The surface covered by the antibody was a largely helical face of an HTH araC/xylS-type domain-containing protein, where tryptophan, methionine, valine and leucine side chains formed a hydrophobic patch bordered by polar and charged residues. All structures were computed, and every verdict on binding was a prediction drawn from a modeled interface rather than a measurement.

Target sequence: MSRLFSGETGLSVRRWRRQMHVVVALPMLAGGKTVQAIADELGYDSAGAFVTMFRKTVGAPPKRFLAERSTRLRGPSLSAGNPSGTAR

Starting antibody Fv: VH: QVQLQQPGAELVKPGASVKMSCKASGYTFTFYFITWVKQRPGQGLEWIGDIFPGTDFTNYNEKFKSKATLTVDTSSSTAYMQLRSLTSEDSAVYYCARIDFYTAYIVFKGDYWGQGTSVTVSS VL: DIVLTQSPVSLAVSLGQRATISCRASESVGDGLFNGMYWYQQKPGQAPKLLIYRVSNLASGIPARFSGSGSRTDFTLTIHPVEADDVATYYCQQFNGPILTFGGGTKLEIK

Here is the predicted structure of the unmutated complex.
Amino acid sequence: MSRLFSGETGLSVRRWRRQMHVVVALPMLAGGKTVQAIADELGYDSAGAFVTMFRKTVGAPPKRFLAERSTRLRGPSLSAGNPSGTAR
Amino acid sequence: QVQLQQPGAELVKPGASVKMSCKASGYTFTFYFITWVKQRPGQGLEWIGDIFPGTDFTNYNEKFKSKATLTVDTSSSTAYMQLRSLTSEDSAVYYCARIDFYTAYIVFKGDYWGQGTSVTVSS
Amino acid sequence: DIVLTQSPVSLAVSLGQRATISCRASESVGDGLFNGMYWYQQKPGQAPKLLIYRVSNLASGIPARFSGSGSRTDFTLTIHPVEADDVATYYCQQFNGPILTFGGGTKLEIK
Repeated sequence: MSRLFSGETGLSVRRWRRQMHVVVALPMLAGGKTVQAIADELGYDSAGAFVTMFRKTVGAPPKRFLAERSTRLRGPSLSAGNPSGTAR
Repeated sequence: QVQLQQPGAELVKPGASVKMSCKASGYTFTFYFITWVKQRPGQGLEWIGDIFPGTDFTNYNEKFKSKATLTVDTSSSTAYMQLRSLTSEDSAVYYCARIDFYTAYIVFKGDYWGQGTSVTVSS
Repeated sequence: DIVLTQSPVSLAVSLGQRATISCRASESVGDGLFNGMYWYQQKPGQAPKLLIYRVSNLASGIPARFSGSGSRTDFTLTIHPVEADDVATYYCQQFNGPILTFGGGTKLEIK
């Protein structure tokens, strides 16, 4: 905790903020918000700027990262909540 | 249906360690923080820390940084808290919870709590 | 850390009347992406249950007779009208970045 907020390095605050932006973006994507809407809410100049930050932080673009995390946890209930019969 | 399942009780000796589980189901485990909260008998609530299973990013209350270790196993959708060097002050109910603190400004999904694990430290 | 002081420590309120619970913060609490004020209800032997998030927003499934208000250092939970099911302990809780603190609790009883 204190290492992330030492106040002696602005880089540690900036890194913390980027990680938190990734954290909040995942449930927003899962809830149906577009990458553009998420970028706007988090204060990025563009969807591209947000995607670049996201990719640098976790190593994959938002849609791919979401798909990998959603697929691992979906199991037999994948048909629920999607009447067209497709997984997300 | 979101559920967090915790064992009901742990009886441990002073000086030992205990590792308790919090098994999540009904949602995408890697998308939400798991928060851990302590409550001594007849006392209020204390935040211990939280962990984001998607990246293992953790935040600790400084008071608990030397006492608690938070981990996750994403393959079993289970969060763990290990308490070390137990004393009578550690006798409490320990809750795991999914609370949308970090997204409540933008997208609130609710709060979901385990039933708590009662830890009793006795000689 | 922000210290939250709740008052009163306990109160007794007649059915149908108004209960007012105060939470005072040692520092200003914002309402943004990484900060806010929350209120919880806890009945004996149960886990806490969220009532109010981000100062004044009613959590899902919570009756409209619960309301929250306030800003900066002074926050209030109001229950009106009070019902028998409201006998519980109520906690305020602030979130400021990764740091969370709880108030000491207020016990509500029916008189």

Residues are numbered sequentially along each chain. Antibody residues carry the prefix VH or VL, and those without a prefix belong to the target. In the starting model, VH F57, VL F34 and VL P98 gathered around W16, while VH F33 and VH F52 met at V23. VH F31 lay against L26, A30 and L66, and CDR-H3 reached M20, V24 and M28. A script chose the changes, and each round was built on and compared with the baseline, the best design up to that point.

The first round combined VH F57V with VL P98F and came out behind in the prediction. VH F57, in CDR-H2, had rested on W16, Q19 and M20, and VL P98, in CDR-L3, on F5 and W16. The variant could not be placed reliably on the target, so its contacts were unknown and neither change could be singled out. Both were dropped.

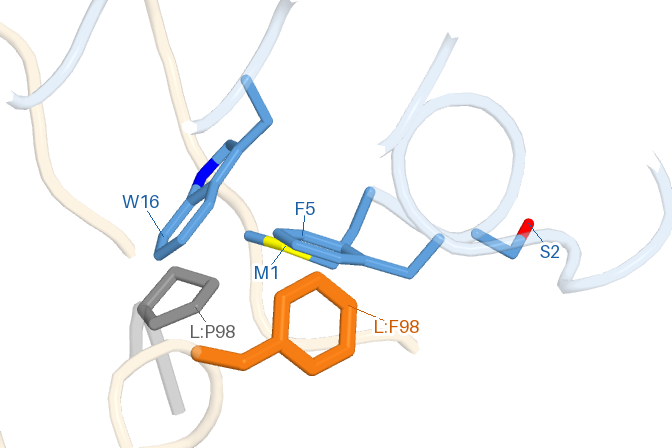
VL P98F is laid onto the earlier pose beside target M1, S2, F5 and W16, with the old side chain in gray, the new in orange and the target residues in blue. Dashes in these pictures mark polar contacts in a single prediction; the text goes by what most predictions agree on, which may be fewer bonds.

VH D111S, tried next, also fell behind in the prediction. Neither aspartate nor serine at this CDR-H3 position kept a steady contact with the target. The pose moved, however, bringing VH T55 onto V58 and taking VH F57 off M20. Any cost of removing the charge was probably indirect, perhaps arising through the shape of the loop.

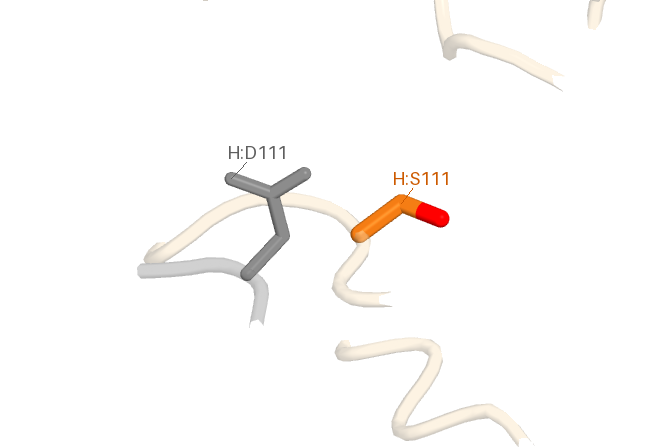
VH D111S is shown with no target residue close enough to draw.

In round three, VH D56G finished about level with the baseline. This CDR-H2 residue made no lasting contact before or after the change, and although the pose shifted, its acidic side chain appeared dispensable. The starting design remained the baseline.

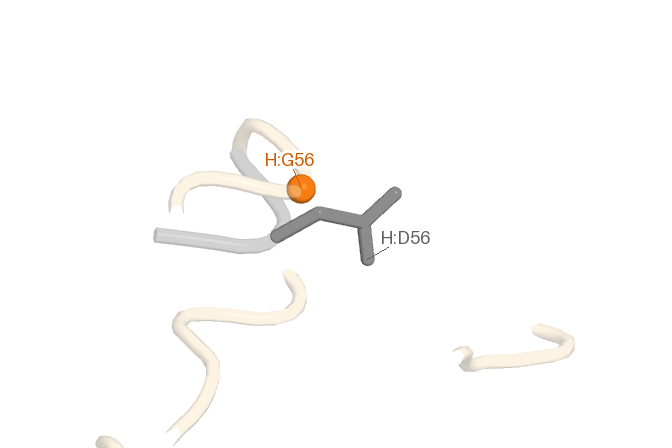
VH D56G appears without any nearby target residue.

Round four introduced VL F34W, which came out ahead in the prediction and became the baseline. Phenylalanine at this CDR-L1 position had touched W16 and M20, and tryptophan kept both while extending to R17 and H21. The broader indole plausibly covered more of the helix, offsetting the loss of contact between VH F57 and M20 as the pose adjusted.

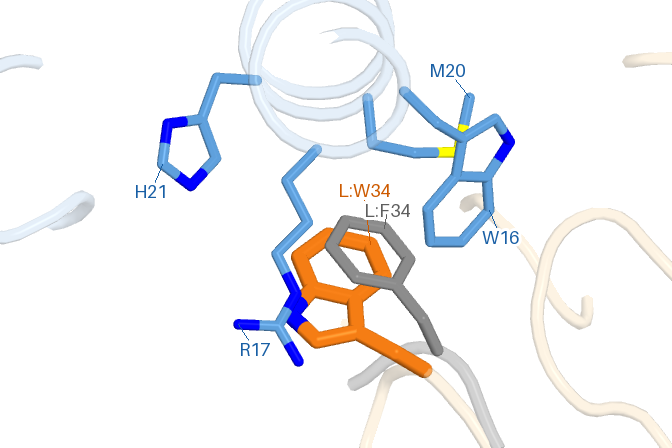
VL F34W is shown with target W16, R17, M20 and H21, the old binder laid onto the new pose.

With VH F52V, the fifth round landed far behind in the prediction. The CDR-H2 phenylalanine had spanned V23 and L26, about a helical turn apart, whereas valine reached only V23. New contacts of VH F57 with T57 and VH F101 with V23 did not compensate. Valine is also hydrophobic, so the result suggested that this site needed the reach or flat face of the ring.

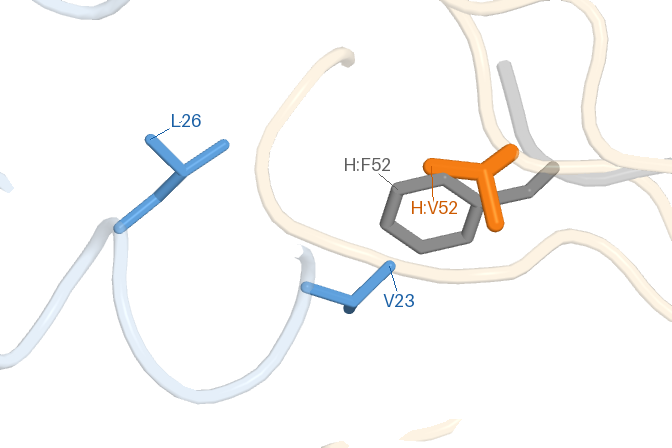
VH F52V is shown beside target V23 and L26.

Round six paired VH F33P with VH D56S, and the prediction put it behind the baseline. VH F33, in CDR-H1, had lain against M20 and V23, but proline retained only V23. VH position 56 still had no steady partner. In the shifted pose, VH T55 gained a hydrogen bond to Q19 but left F65, and VH F52 lost L26. Reduced packing or proline's constraint on the backbone may have been responsible, although the two changes were not separated.

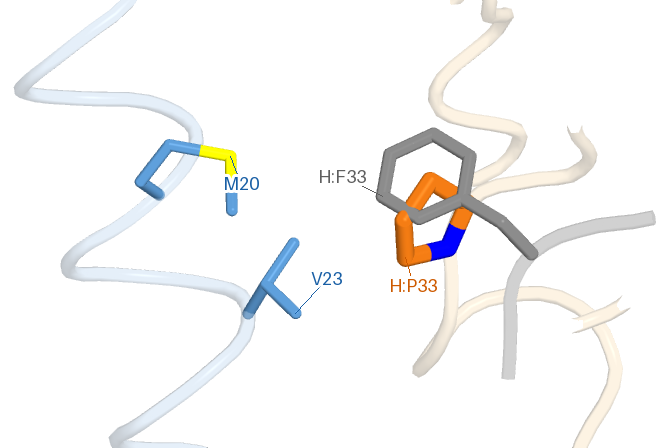
VH F33P is shown with target M20 and V23.

The seventh round, VH G54L, moved ahead in the prediction. Glycine in CDR-H2 had only grazed F65 and R69, whereas leucine settled against V58 and F65, apparently occupying a hydrophobic site that a residue without a side chain could not fill. The pose adjusted too: VH F31 exchanged P27 and A30 for F65, and VH F33 and VH F52 both reached Q19. The baseline now carried VH G54L and VL F34W.

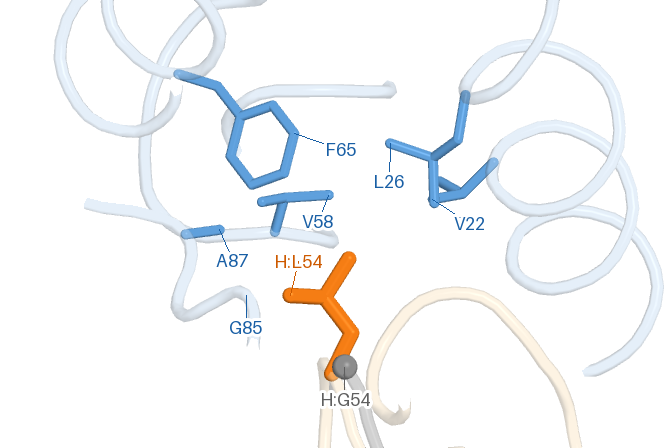
VH G54L is shown among target residues including V22, L26, V58 and F65, the old binder laid onto the new pose.

VH Y105S and VH K109A, made together in CDR-H3 in round eight, came out behind in the prediction. The tyrosine had covered V24, M28, E41 and L42 and formed a hydrogen bond to the E41 backbone, none of which serine maintained. VH position 109 had no steady contact as either lysine or alanine. Losing the interactions of VH Y105 was the more visible explanation, but an indirect effect of the second change could not be excluded.

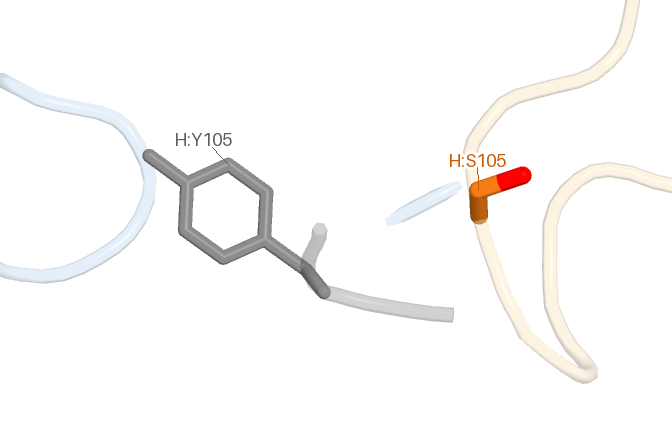
VH Y105S is shown with the old binder laid onto the new pose and no target residue within drawing range.

Round nine made VH F57V alone, and the variant ended far behind in the prediction. In this baseline the phenylalanine lay across R15, W16 and Q19, of which valine kept only Q19. An aromatic face suits both a tryptophan ring and an arginine side chain, and losing that fit probably outweighed the new contacts of VH L54 with L26 and VL P98 with F5.

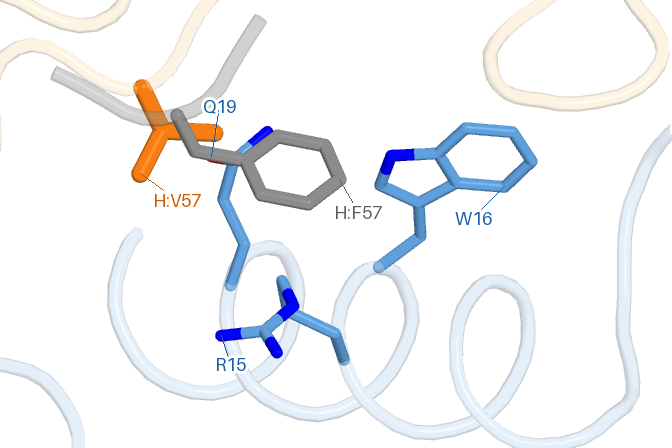
VH F57V is shown beside target R15, W16 and Q19.

The prediction likewise placed VH F57L far behind in round ten. Although longer than valine, leucine also held Q19 while giving up R15 and W16. The pose shifted, with VH F31 leaving L26 and F65 and VH T30 finding a hydrogen bond to the R72 backbone. Together, the two aliphatic replacements implied that hydrophobicity alone was insufficient at VH position 57.

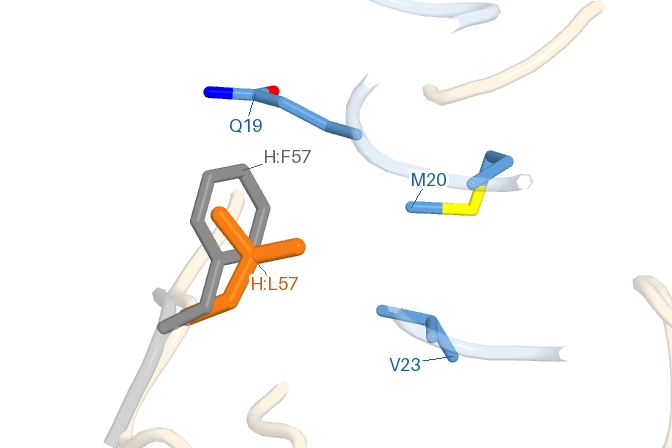
VH F57L is shown with target Q19, M20 and V23, the old binder laid onto the new pose.

Round eleven combined VH F33L with the reversion VL W34F and came out ahead in the prediction, so both entered the baseline. VH L33 kept M20 and V23 but released Q19, while the restored VL F34 held W16, M20 and H21 and traded R17 for V24. Elsewhere, VH F52 gained L26, VH N59 gained W16 and VH F101 gained V24. The smaller side chains, both bordering M20, may have let neighboring residues settle more closely. Neither change was tested alone on this baseline, and tryptophan's earlier advantage at VL position 34 may have depended on its surroundings.

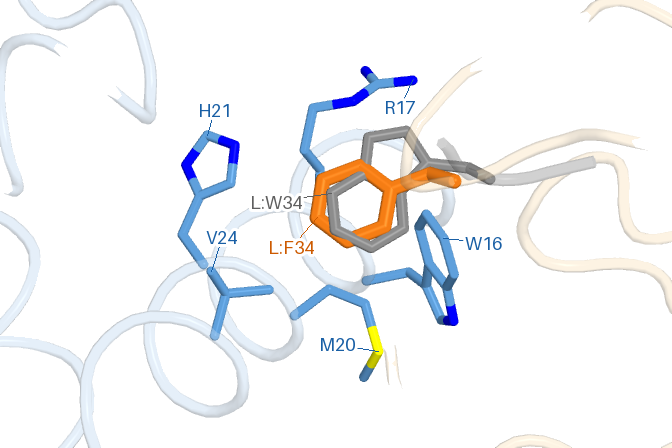
VL W34F is shown with target W16, R17, M20, H21 and V24.

VH Y105T left the prediction essentially unchanged in round twelve and was not kept. The tyrosine had by then come to rest on M28 and K33, whereas threonine touched E41 and formed a hydrogen bond with it. VH F101 also lost V23. The new polar interaction seemed to balance the lost packing, in contrast to the earlier serine, which had found no steady partner.

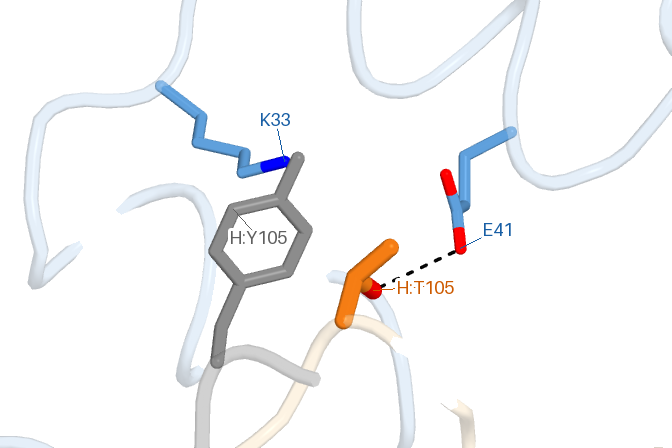
VH Y105T is shown with target K33 and E41, the old binder laid onto the new pose.

In round thirteen, VL F95W roughly tied with the baseline and was set aside. Either ring at this CDR-L3 position lay against W16, so the larger one added no new partner, and VL L33 slipped away from V24.

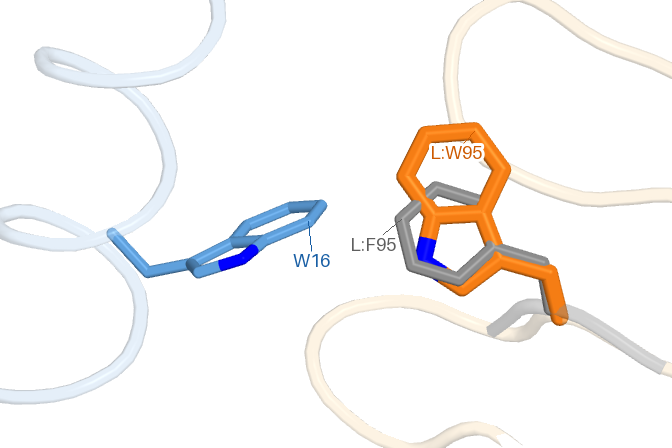
VL F95W is shown next to target W16.

The fourteenth round joined VH F57N to VL P98E and fell far behind in the prediction. Asparagine formed a hydrogen bond to Q19 but abandoned R15 and W16. Glutamate kept proline's contact with W16 and added V13, placing a charge beside nonpolar side chains. As the pose moved, new contacts formed around W16 and M20, but VH F101 lost V23 and V24 and VH Y105 lost M28. The outcome agreed with the earlier losses of the VH F57 ring, although the glutamate may have contributed.

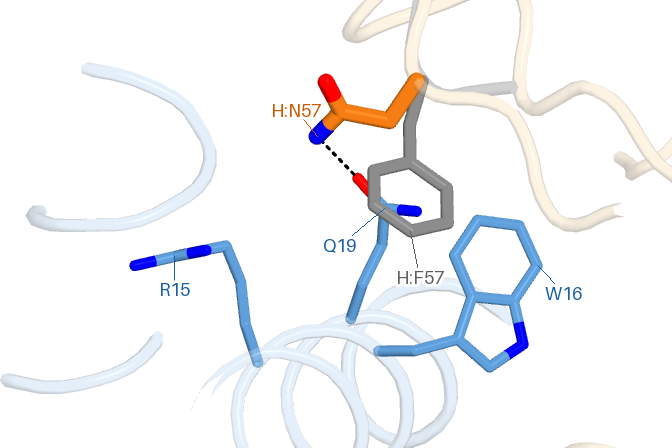
VH F57N is shown beside target R15, W16 and Q19.

VH V107A, in round fifteen, came out neither clearly ahead nor behind. Neither side chain at this CDR-H3 position engaged the target steadily, and the baseline was retained.

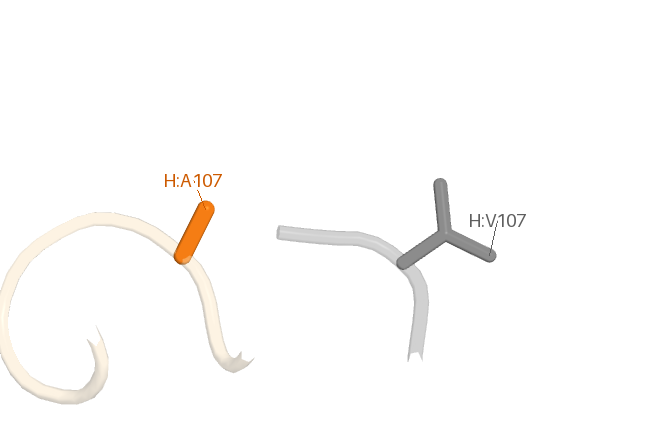
VH V107A is shown with the old binder laid onto the new pose and no target residue near enough to include.

The best design overall was that of round eleven, which came out far ahead of the start in the prediction and had a confidently modeled interface. Because VL position 34 had returned to phenylalanine, it differed from the start only by VH F33L and VH G54L.

Final antibody Fv: VH: QVQLQQPGAELVKPGASVKMSCKASGYTFTFYLITWVKQRPGQGLEWIGDIFPLTDFTNYNEKFKSKATLTVDTSSSTAYMQLRSLTSEDSAVYYCARIDFYTAYIVFKGDYWGQGTSVTVSS VL: DIVLTQSPVSLAVSLGQRATISCRASESVGDGLFNGMYWYQQKPGQAPKLLIYRVSNLASGIPARFSGSGSRTDFTLTIHPVEADDVATYYCQQFNGPILTFGGGTKLEIK

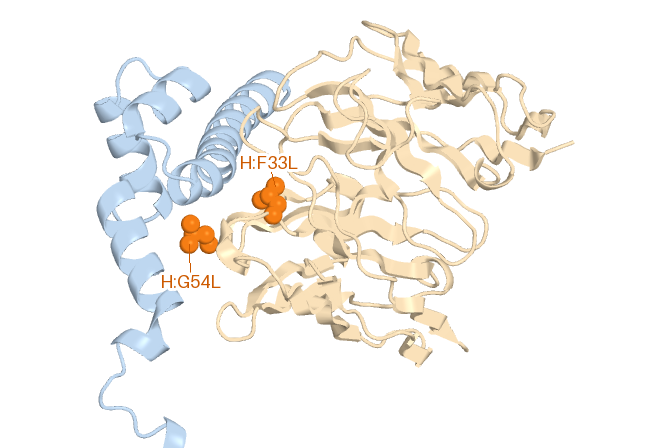
The whole final complex is shown with the target in pale blue, the binder in pale orange and the side chains changed by VH F33L and VH G54L as orange spheres.

Against this target, the predictions favored well-fitted hydrophobic side chains along the helical stretch from R15 to M28, with CDR-H2 carrying much of the interface. The clearest preferences were for aromatic rings at VH F57, across R15, W16 and Q19, and at VH F52, across Q19, V22, V23 and L26. Leucine was favored over glycine at VH position 54, where it reached V58 and F65. Around M20, the best combination was leucine at VH position 33 with phenylalanine at VL position 34, while VL position 95 accepted either phenylalanine or tryptophan against W16. Polar groups had a place alongside this core, with VH T30 bonded to R69 and VH T55 to Q19, and VH position 105 tolerated either a packing tyrosine or a hydrogen-bonding threonine.

The predictions argued most strongly against replacing VH F52 or VH F57 with smaller, nonaromatic residues. Proline at VH position 33, serine at VH position 105 and phenylalanine or glutamate at VL position 98 also appeared best avoided, though each was tested only alongside another change. Trimming side chains that had no steady target contact brought no predicted gain and, at VH D111, carried a cost.